Client: My target is a bacterial DUF5680 domain-containing protein, with this sequence: MDALEEFILEAKSHCYIGRGPKNRQSCRPGSHDLSFQKANFSYLDSYFGGTDFMGQETVWRDEIPVWGMNYYGKILKDDLLTAEMAGRIITTSLQALYQQGRFLGGFQQEVEGFHYSDHSEGSYQRFTGVETIRLNTTLLYQFDYHGGMIRP

The starting binder is this nanobody: QVKLEESGGGSVQAGGSLRLSCAASGHTISFYITGWFRQVPGKEREGVARIVSALGLTWYADSVRDRFTISQDNAKNTVYLQMNSLKLEDTAIYYCTLGPFLPHFYGPDWEVWGQGTQVTVSS

This is the structural model for those sequences.
Amino acid sequence: MDALEEFILEAKSHCYIGRGPKNRQSCRPGSHDLSFQKANFSYLDSYFGGTDFMGQETVWRDEIPVWGMNYYGKILKDDLLTAEMAGRIITTSLQALYQQGRFLGGFQQEVEGFHYSDHSEGSYQRFTGVETIRLNTTLLYQFDYHGGMIRP
Amino acid sequence: QVKLEESGGGSVQAGGSLRLSCAASGHTISFYITGWFRQVPGKEREGVARIVSALGLTWYADSVRDRFTISQDNAKNTVYLQMNSLKLEDTAIYYCTLGPFLPHFYGPDWEVWGQGTQVTVSS
């Protein structure tokens, strides 16, 4: 795994635990920003919203943008899946995936009777994917993403 | 509704140790970020240590790394801060906090705060 791919995984794993209080100044009006830095790499996850959300992750090497990912997520049936339930299911599933040393390549599991699925095509260099949560056949949550390397 | 109750503060001589406890009620905390902020009067709150027990993740401020240890007992729904080698500059009100690991679903009001417990370090 090259240094960029390793950093992306590390940033995704750590950006949430180091976040500050809600008074942190955002880089865009109304955005919520999560950052992580190590050596000559930096990472920003900047998004809008709460129940529905849209955002992007960007990695810089030596202050030059080299990688990014756009995303949009939505709870489709909030009478059957609360934000708290979705957060637990997604957190547990992302933990399991990241502990395998990857953030792509597909993953599925059952959590609290719900079915979590992540399906992706491509590699960290260029990819698209979708995460879902289902109860039986009913789609309760969908998260669409795509990204890859950015050449100057 | 989650409530947080801190205990274990007090006065100690420099070089000594204290253990803070924070008991959570109303919610299981193993998948949340739990931890501690501190505040010196007249200054902004600063992060001290945080843990997501279910994920095996910890974070420490540089000023306390290697001196403070955060841990969590999920059966007791309680987070602990072991503070060793205490310094005068560690004197502050320490607040227990809880927030979701993935903040995307929770809007801007994503942390719960305890009432605070005073830690005073004297020479």
């Amino acid at each position: 795994m090259d240094a960029l791919e390793e950093f992306i995984l590390e940033a995704k794993s750590h950006c949430y635990i180091g976040r500050g209080p809600k008074n942190r100044q955002s880089c865009r009006p109304g955005s919520h920003d999560l950052s992580f830095q190590k050596a000559n790499f930096s990472y920003l996850d900047s998004y809008f919203g709460g129940t529905d959300f849209m955002g992007q992750e960007t990695v810089w090497r030596d202050e030059i943008p080299v990688w990014g990912m756009n995303y949009y997520g939505k709870i489709l049936k909030d009478d059957l899946l609360t934000a708290e339930m979705a957060g637990r299911i997604i957190t547990t599933s992302l933990q399991a995936l990241y502990q395998q040393g990857r953030f792509l390549g597909g993953f599925q599991q059952e959590v609290e009777g719900f079915h979590y699925s992540d399906h992706s095509e491509g590699s960290y260099q260029r990819f698209t994917g979708v995460e879902t949560i289902r109860l039986n056949t009913t789609l309760l949550y969908q998260f669409d993403y795509h990204g890859g390397m950015i050449r100057p | 509704q989650v409530k947080l109750e801190e205990s274990g503060g007090g006065s100690v001589q420099a070089g000594g140790s204290l253990r803070l406890s924070c008991a959570a009620s109303g919610h299981t905390i193993s998948f949340y970020i739990t931890g501690w902020f501190r505040q010196v009067p007249g200054k902004e709150r600063e992060g001290v240590a945080r843990i997501v027990s279910a994920l095996g993740l910890t974070w420490y401020a540089d000023s306390v790394r290697d001196r403070f240890t955060i841990s969590q007992d999920n059966a007791k729904n309680t987070v602990y801060l072991q503070m060793n080698s205490l310094k005068l500059e560690d004197t502050a009100i320490y607040y227990c906090t809880l927030g979701p690991f993935l903040p995307h679903f929770y809007g801007p009001d994503w942390e719960v705060w305890g009432q605070g417990t005073q830690v005073t370090v004297s020479s």

Where does it sit?

Consultant: The site takes in two helical stretches of the target, K12 to I17 and A83 to Q99, the G18 to G20 loop, and strand residues including Y47, F53 and Y71. The nanobody's CDR3 lies against the helices and strands, CDR2 meets target I17, and CDR1 reaches target E84. Numbering is sequential along each chain, with no antibody scheme. The structures, and every verdict on whether binding rises, falls or holds, are computed rather than measured. Each variant is compared with the parent, the best design up to that point.

Client: Does the H104D variant still hold onto the target as well as before?

Consultant: No, it is predicted to hold on far less well. In the parent, CDR3's H104 nestles among target Y16, Y47, F53 and Y71 and hydrogen-bonds to Y71. With aspartate, no reliable complex emerges. A short, negatively charged side chain probably suits this aromatic pocket poorly.

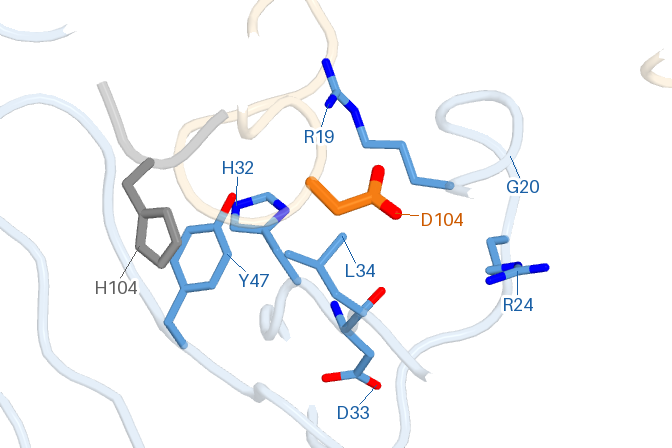
H104D laid onto the parent's pose near target R19, H32, L34 and Y47, with the old side chain gray, the new one orange and target residues blue. Each close-up shows one of several predicted models, with close polar atoms joined by dashes; the text counts only contacts that most of the models share.

Client: What does H104Y do to affinity?

Consultant: It reduces predicted affinity sharply, and the placement of the binder becomes uncertain. Tyrosine offers a ring and can hydrogen-bond, but it is longer than histidine and carries its polar group elsewhere. Aromatic character alone seems insufficient here.

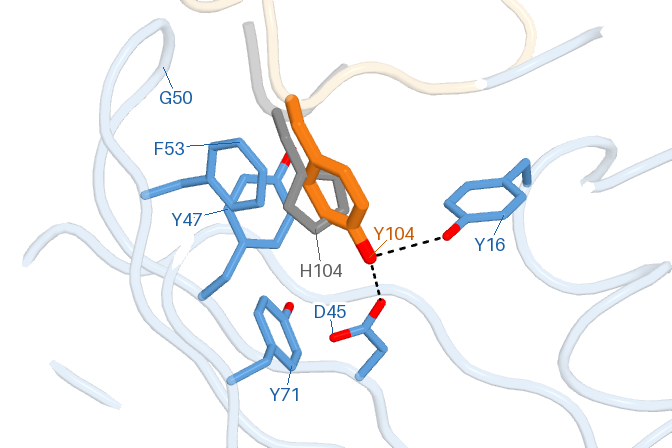
H104Y with target Y16, D45, Y47, F53 and Y71.

Client: Is the I33F variant going to bind the target worse?

Consultant: Yes, far worse in the model. I33 in CDR1 rests against target I17, which the binder's R50, V52 and W59 also contact. The variant has no dependable binding geometry, perhaps because a phenyl ring overcrowds that cluster.

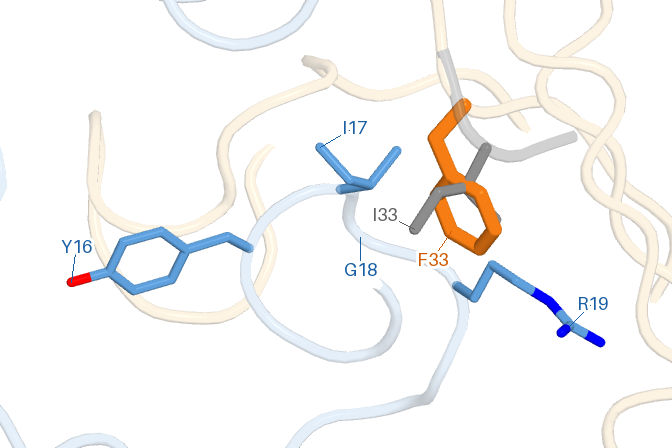
I33F with target Y16, I17, G18 and R19.

Client: Evaluate P100S: better binder, worse binder, or equivalent?

Consultant: A much worse binder, by prediction, with no settled pose. The backbone of P100 in CDR3 hydrogen-bonds to target R19. Serine could make that bond too, so the likelier loss is proline's rigidity, which may hold the loop in shape.

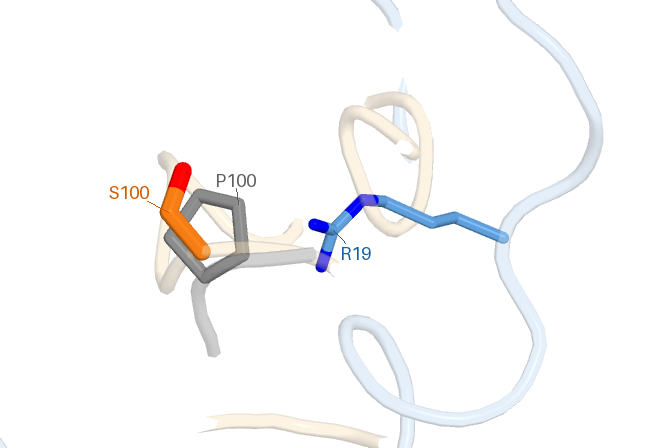
P100S laid onto the parent's pose beside target R19.

Client: How would W110D change the binder's engagement with the target?

Consultant: It greatly weakens the computed engagement. W110 in CDR3 only grazes target R19, G20 and P21, yet the aspartate variant cannot be placed with confidence. Such light contacts don't explain the loss. The tryptophan may support the loop's own fold.

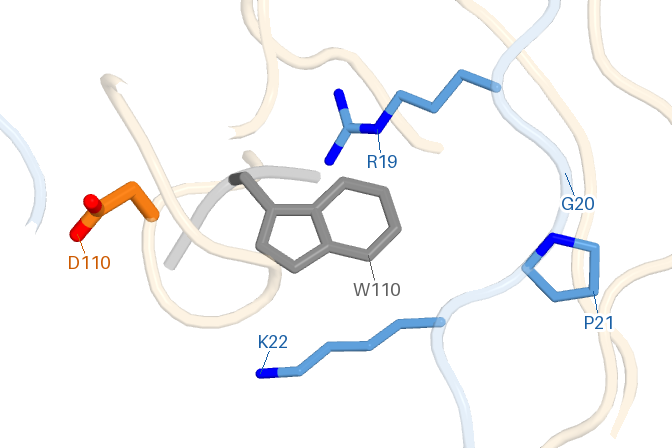
W110D with target R19, G20, P21 and K22.

Client: Does the H104P variant hold on as well as the parent?

Consultant: No, its predicted hold is far weaker, again without a trustworthy complex. Proline cannot reproduce histidine's reach among the target's rings or its bond to Y71, and it constrains the backbone. Together with aspartate and tyrosine, this suggests that the pocket wants histidine's particular size and hydrogen bonding. The starting design remains the parent.

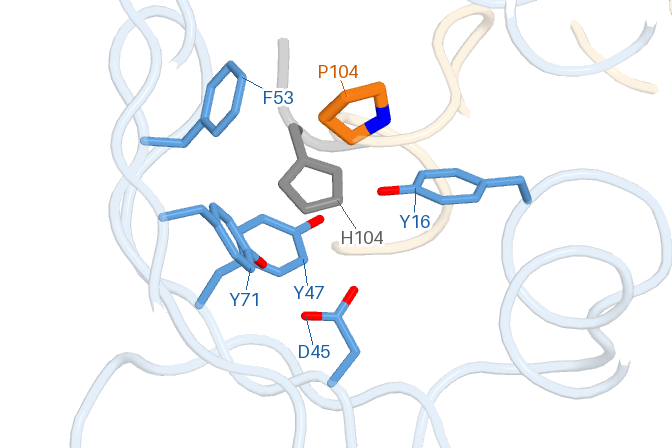
H104P with target Y16, D45, Y47, F53 and Y71.

Client: What does G99F do to affinity?

Consultant: It raises predicted affinity. G99 in CDR3 only brushes target R19, whereas phenylalanine lies against target G20 and P21, plausibly filling space that glycine leaves empty. Elsewhere, binder I33 gains contact with target Y16, and L102 with T91 and L94, although H104 loses contact with Y16 and F105 with I75. Some of the benefit may therefore come from the loop reseating. G99F is carried forward.

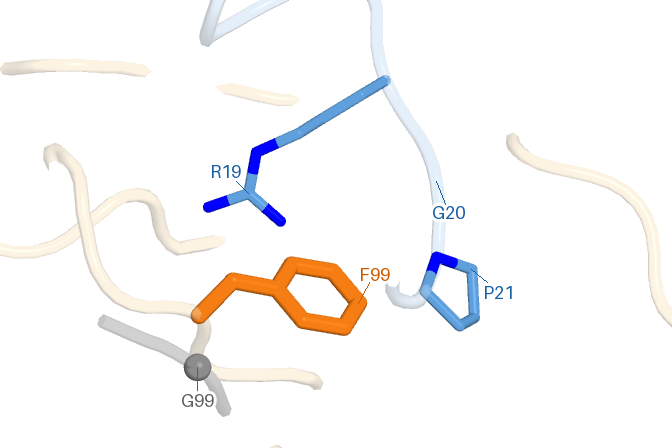
G99F with target R19, G20 and P21.

Client: Is the P103K variant going to bind worse?

Consultant: Yes, it is expected to bind worse. P103 in CDR3 fits against target Y16, R19 and L34, while lysine merely skims Y16 and Y47. The binder also loses the P100 backbone bond to R19, the L102 contact with T91, and a salt bridge from D109 to target R24. New contacts, including binder L55 with Y98 and Q99, do not make up for this. A flexible, positive side chain near R19 seems a poor substitute for a compact ring.

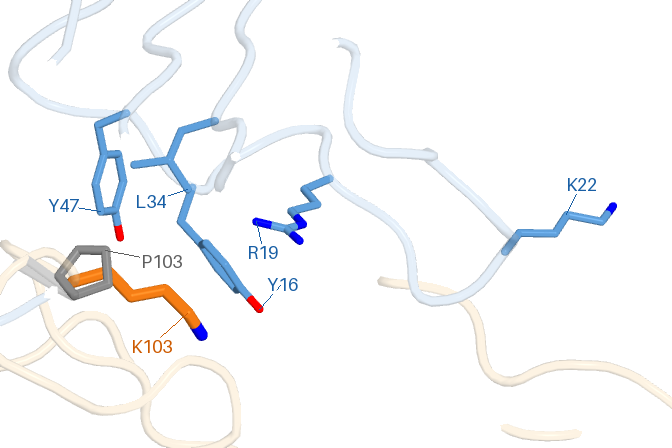
P103K with target Y16, R19, L34 and Y47.

Client: Evaluate Y32M together with F105I: better, worse, or equivalent?

Consultant: A better binder, as modelled. In this parent, Y32 in CDR1 hardly reaches target E84, and methionine makes no lasting contact. In CDR3, I105 keeps phenylalanine's contacts with target F53, A86, G87 and I90 but gives up A83 and Y141. Binder F31 gains contact with T91 and a backbone hydrogen bond to Q95, and F101 gains S13, while P103 loses L34 and the D109 salt bridge goes. The binder may sit more comfortably along the helix, but neither edit can be credited alone. Both enter the parent.

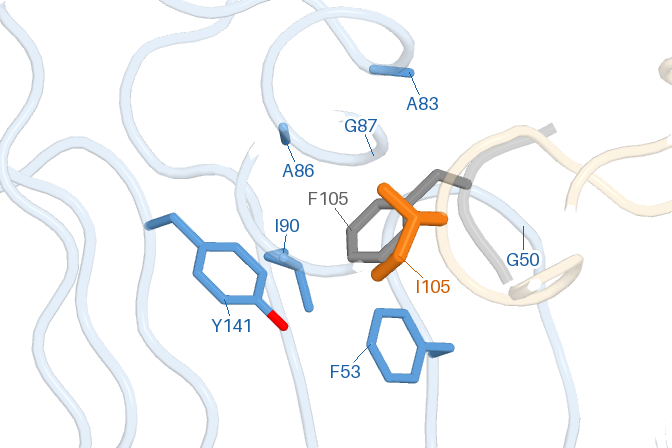
F105I with target F53, A83, A86, G87, I90 and Y141.

Client: How would L57F change engagement?

Consultant: It weakens predicted engagement greatly. L57 in CDR2 leans on target H14, and phenylalanine touches both H14 and S13. Binder L55 picks up Q99, while L102 loses T91. These small shifts don't account for so large a drop, though the bigger ring may disturb the seating. Touching more of the target is no guarantee of a better design.

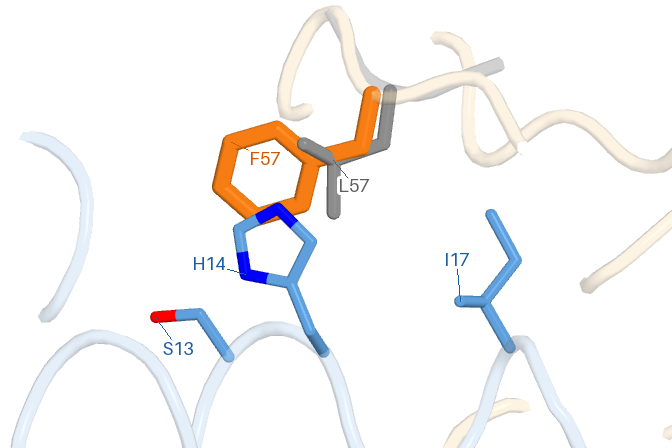
L57F with target S13, H14 and I17.

Client: Does the F31R variant still hold on as well?

Consultant: No, it holds on less well in the prediction. F31 in CDR1 lies across target R88, T91 and T92. Arginine keeps T92 and the backbone bond to Q95, and adds a side-chain bond to Q95, but loses R88 and T91. Binder L55 gains Q99 and I105 gains A83. A flat ring apparently serves this helix face better than an extra hydrogen bond, and a positive charge near R88 may be unwelcome.

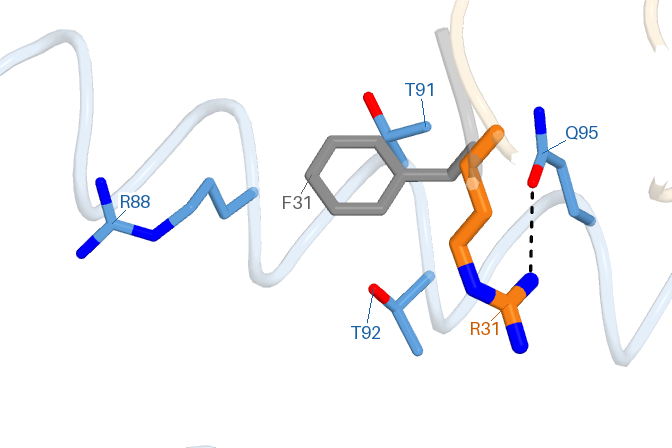
F31R with target R88, T91, T92 and Q95.

Client: What does F101L do to affinity?

Consultant: It reduces computed affinity steeply. F101 in CDR3 spans both helical stretches, touching target S13 and Y16 on one and T91, Q95 and Y98 on the other. Leucine yields no convincing complex. It is still hydrophobic, but probably lacks the breadth to bridge them.

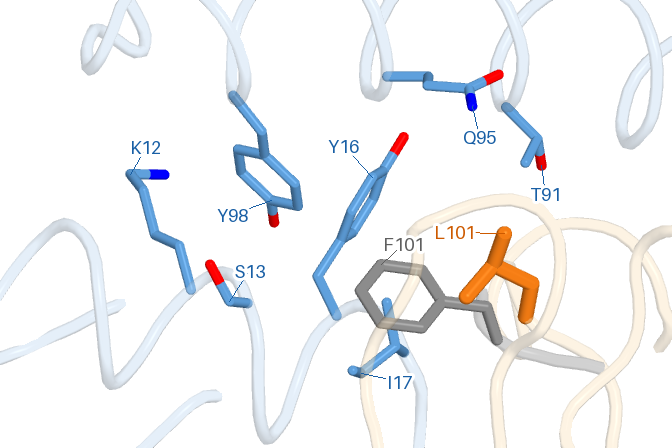
F101L with target S13, Y16, T91, Q95 and Y98.

Client: Is the F31Y variant going to bind worse?

Consultant: No, it is predicted to bind better. Tyrosine preserves the ring's contacts with target R88, T91 and T92 and the backbone bond to Q95, and binder I105 gains A83. The hydroxyl shows no new bond to the target, so the contacts leave the gain largely unexplained. It may simply suit these polar surroundings. F31Y joins the parent.

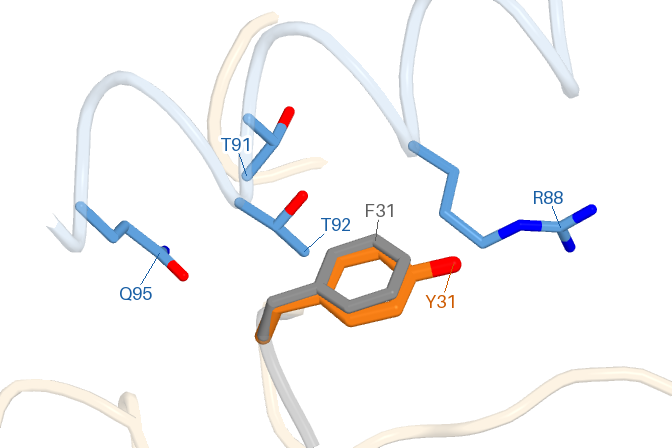
F31Y with target R88, T91, T92 and Q95.

Client: Evaluate Y31F together with D109E: better, worse, or equivalent?

Consultant: A far worse binder by computation, with no reliable placement. Y31 covers target R88, T91 and T92, while D109 in CDR3 has no persistent target contact in this parent. Restoring F31 alone would recreate the previous parent, which forms a well-defined complex, so suspicion falls mainly on D109E. The contacts don't say why. The longer side chain may upset the shape of CDR3.

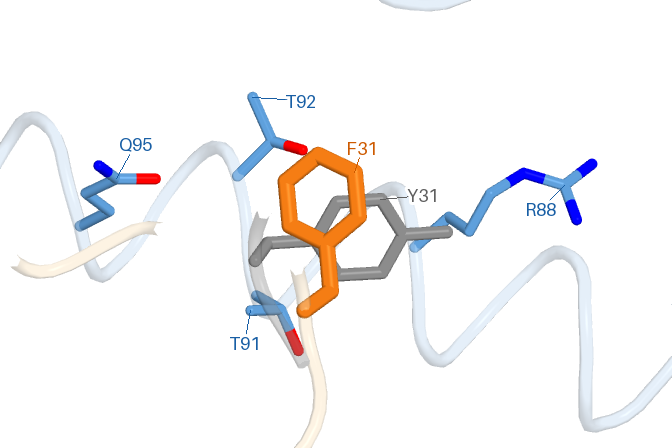
Y31F with target R88, T91, T92 and Q95.

Client: How would I105T change engagement?

Consultant: It weakens the modelled engagement. I105 here fills a mostly nonpolar patch formed by target F53, A83, A86, G87, I90 and Y141. Threonine keeps F53 and A86 and hydrogen-bonds to the backbone of A83 and G87, but loses I90 and Y141. Binder H27 gains a bond to E84 and F99 touches P21, while the bonds from H104 to target D45 and from W110 to E84 disappear. The new polar contacts apparently cannot repay the lost hydrophobic fit.

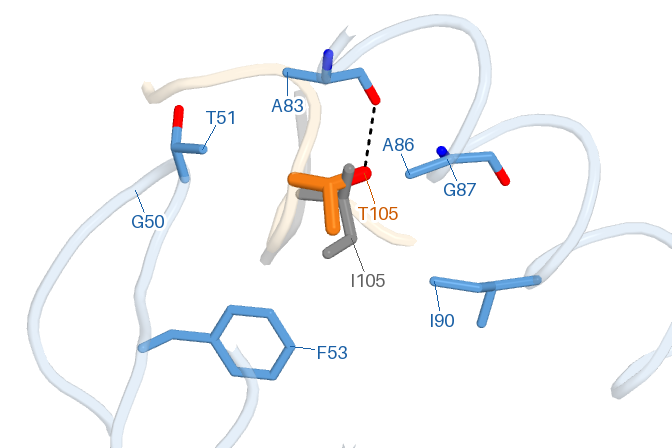
I105T with target F53, A83, A86, G87 and I90.

Client: Which design is best overall?

Consultant: The one carrying F31Y, Y32M, G99F and F105I. It is predicted to bind far better than the start, with a confidently modelled interface. Its sequence is: QVKLEESGGGSVQAGGSLRLSCAASGHTISYMITGWFRQVPGKEREGVARIVSALGLTWYADSVRDRFTISQDNAKNTVYLQMNSLKLEDTAIYYCTLFPFLPHIYGPDWEVWGQGTQVTVSS

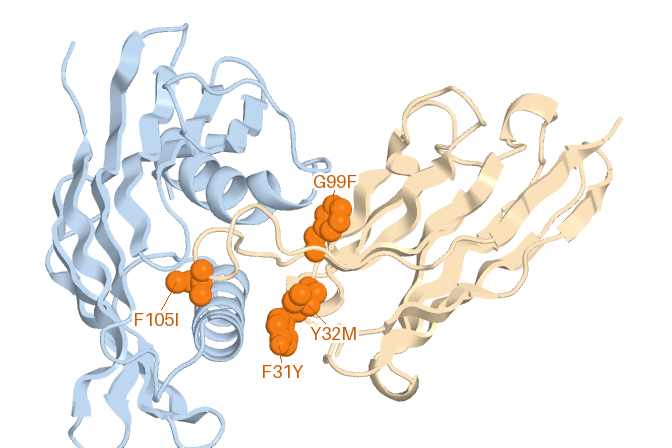
The final complex, with the target pale blue, the binder pale orange and the side chains that differ from the start as orange spheres.

Client: So what does this target want from a binder?

Consultant: The predictions favor a largely hydrophobic CDR3 core. That means the broad ring of F101 between the helices, L102 against target Y16, I90, T91 and L94, and a nonpolar residue such as isoleucine at 105. They favor histidine at 104, among the target's aromatic rings and bonded to D45 and Y71. Prolines at 100 and 103, D109 and W110 are best kept, probably in part for loop shape. Phenylalanine is preferred to glycine at 99, although its direct contacts do not persist in the final model.

Outside CDR3, they favor an aromatic residue at 31, preferably tyrosine, over target R88, T91 and T92. Target I17 is enclosed by binder I33, V52, W59 and R50, with R50 also bonding to the target's backbone. They disfavor phenylalanine in place of I33 or L57, charges at 31, 103, 104 or 110, and trading a snug nonpolar fit for extra hydrogen bonds.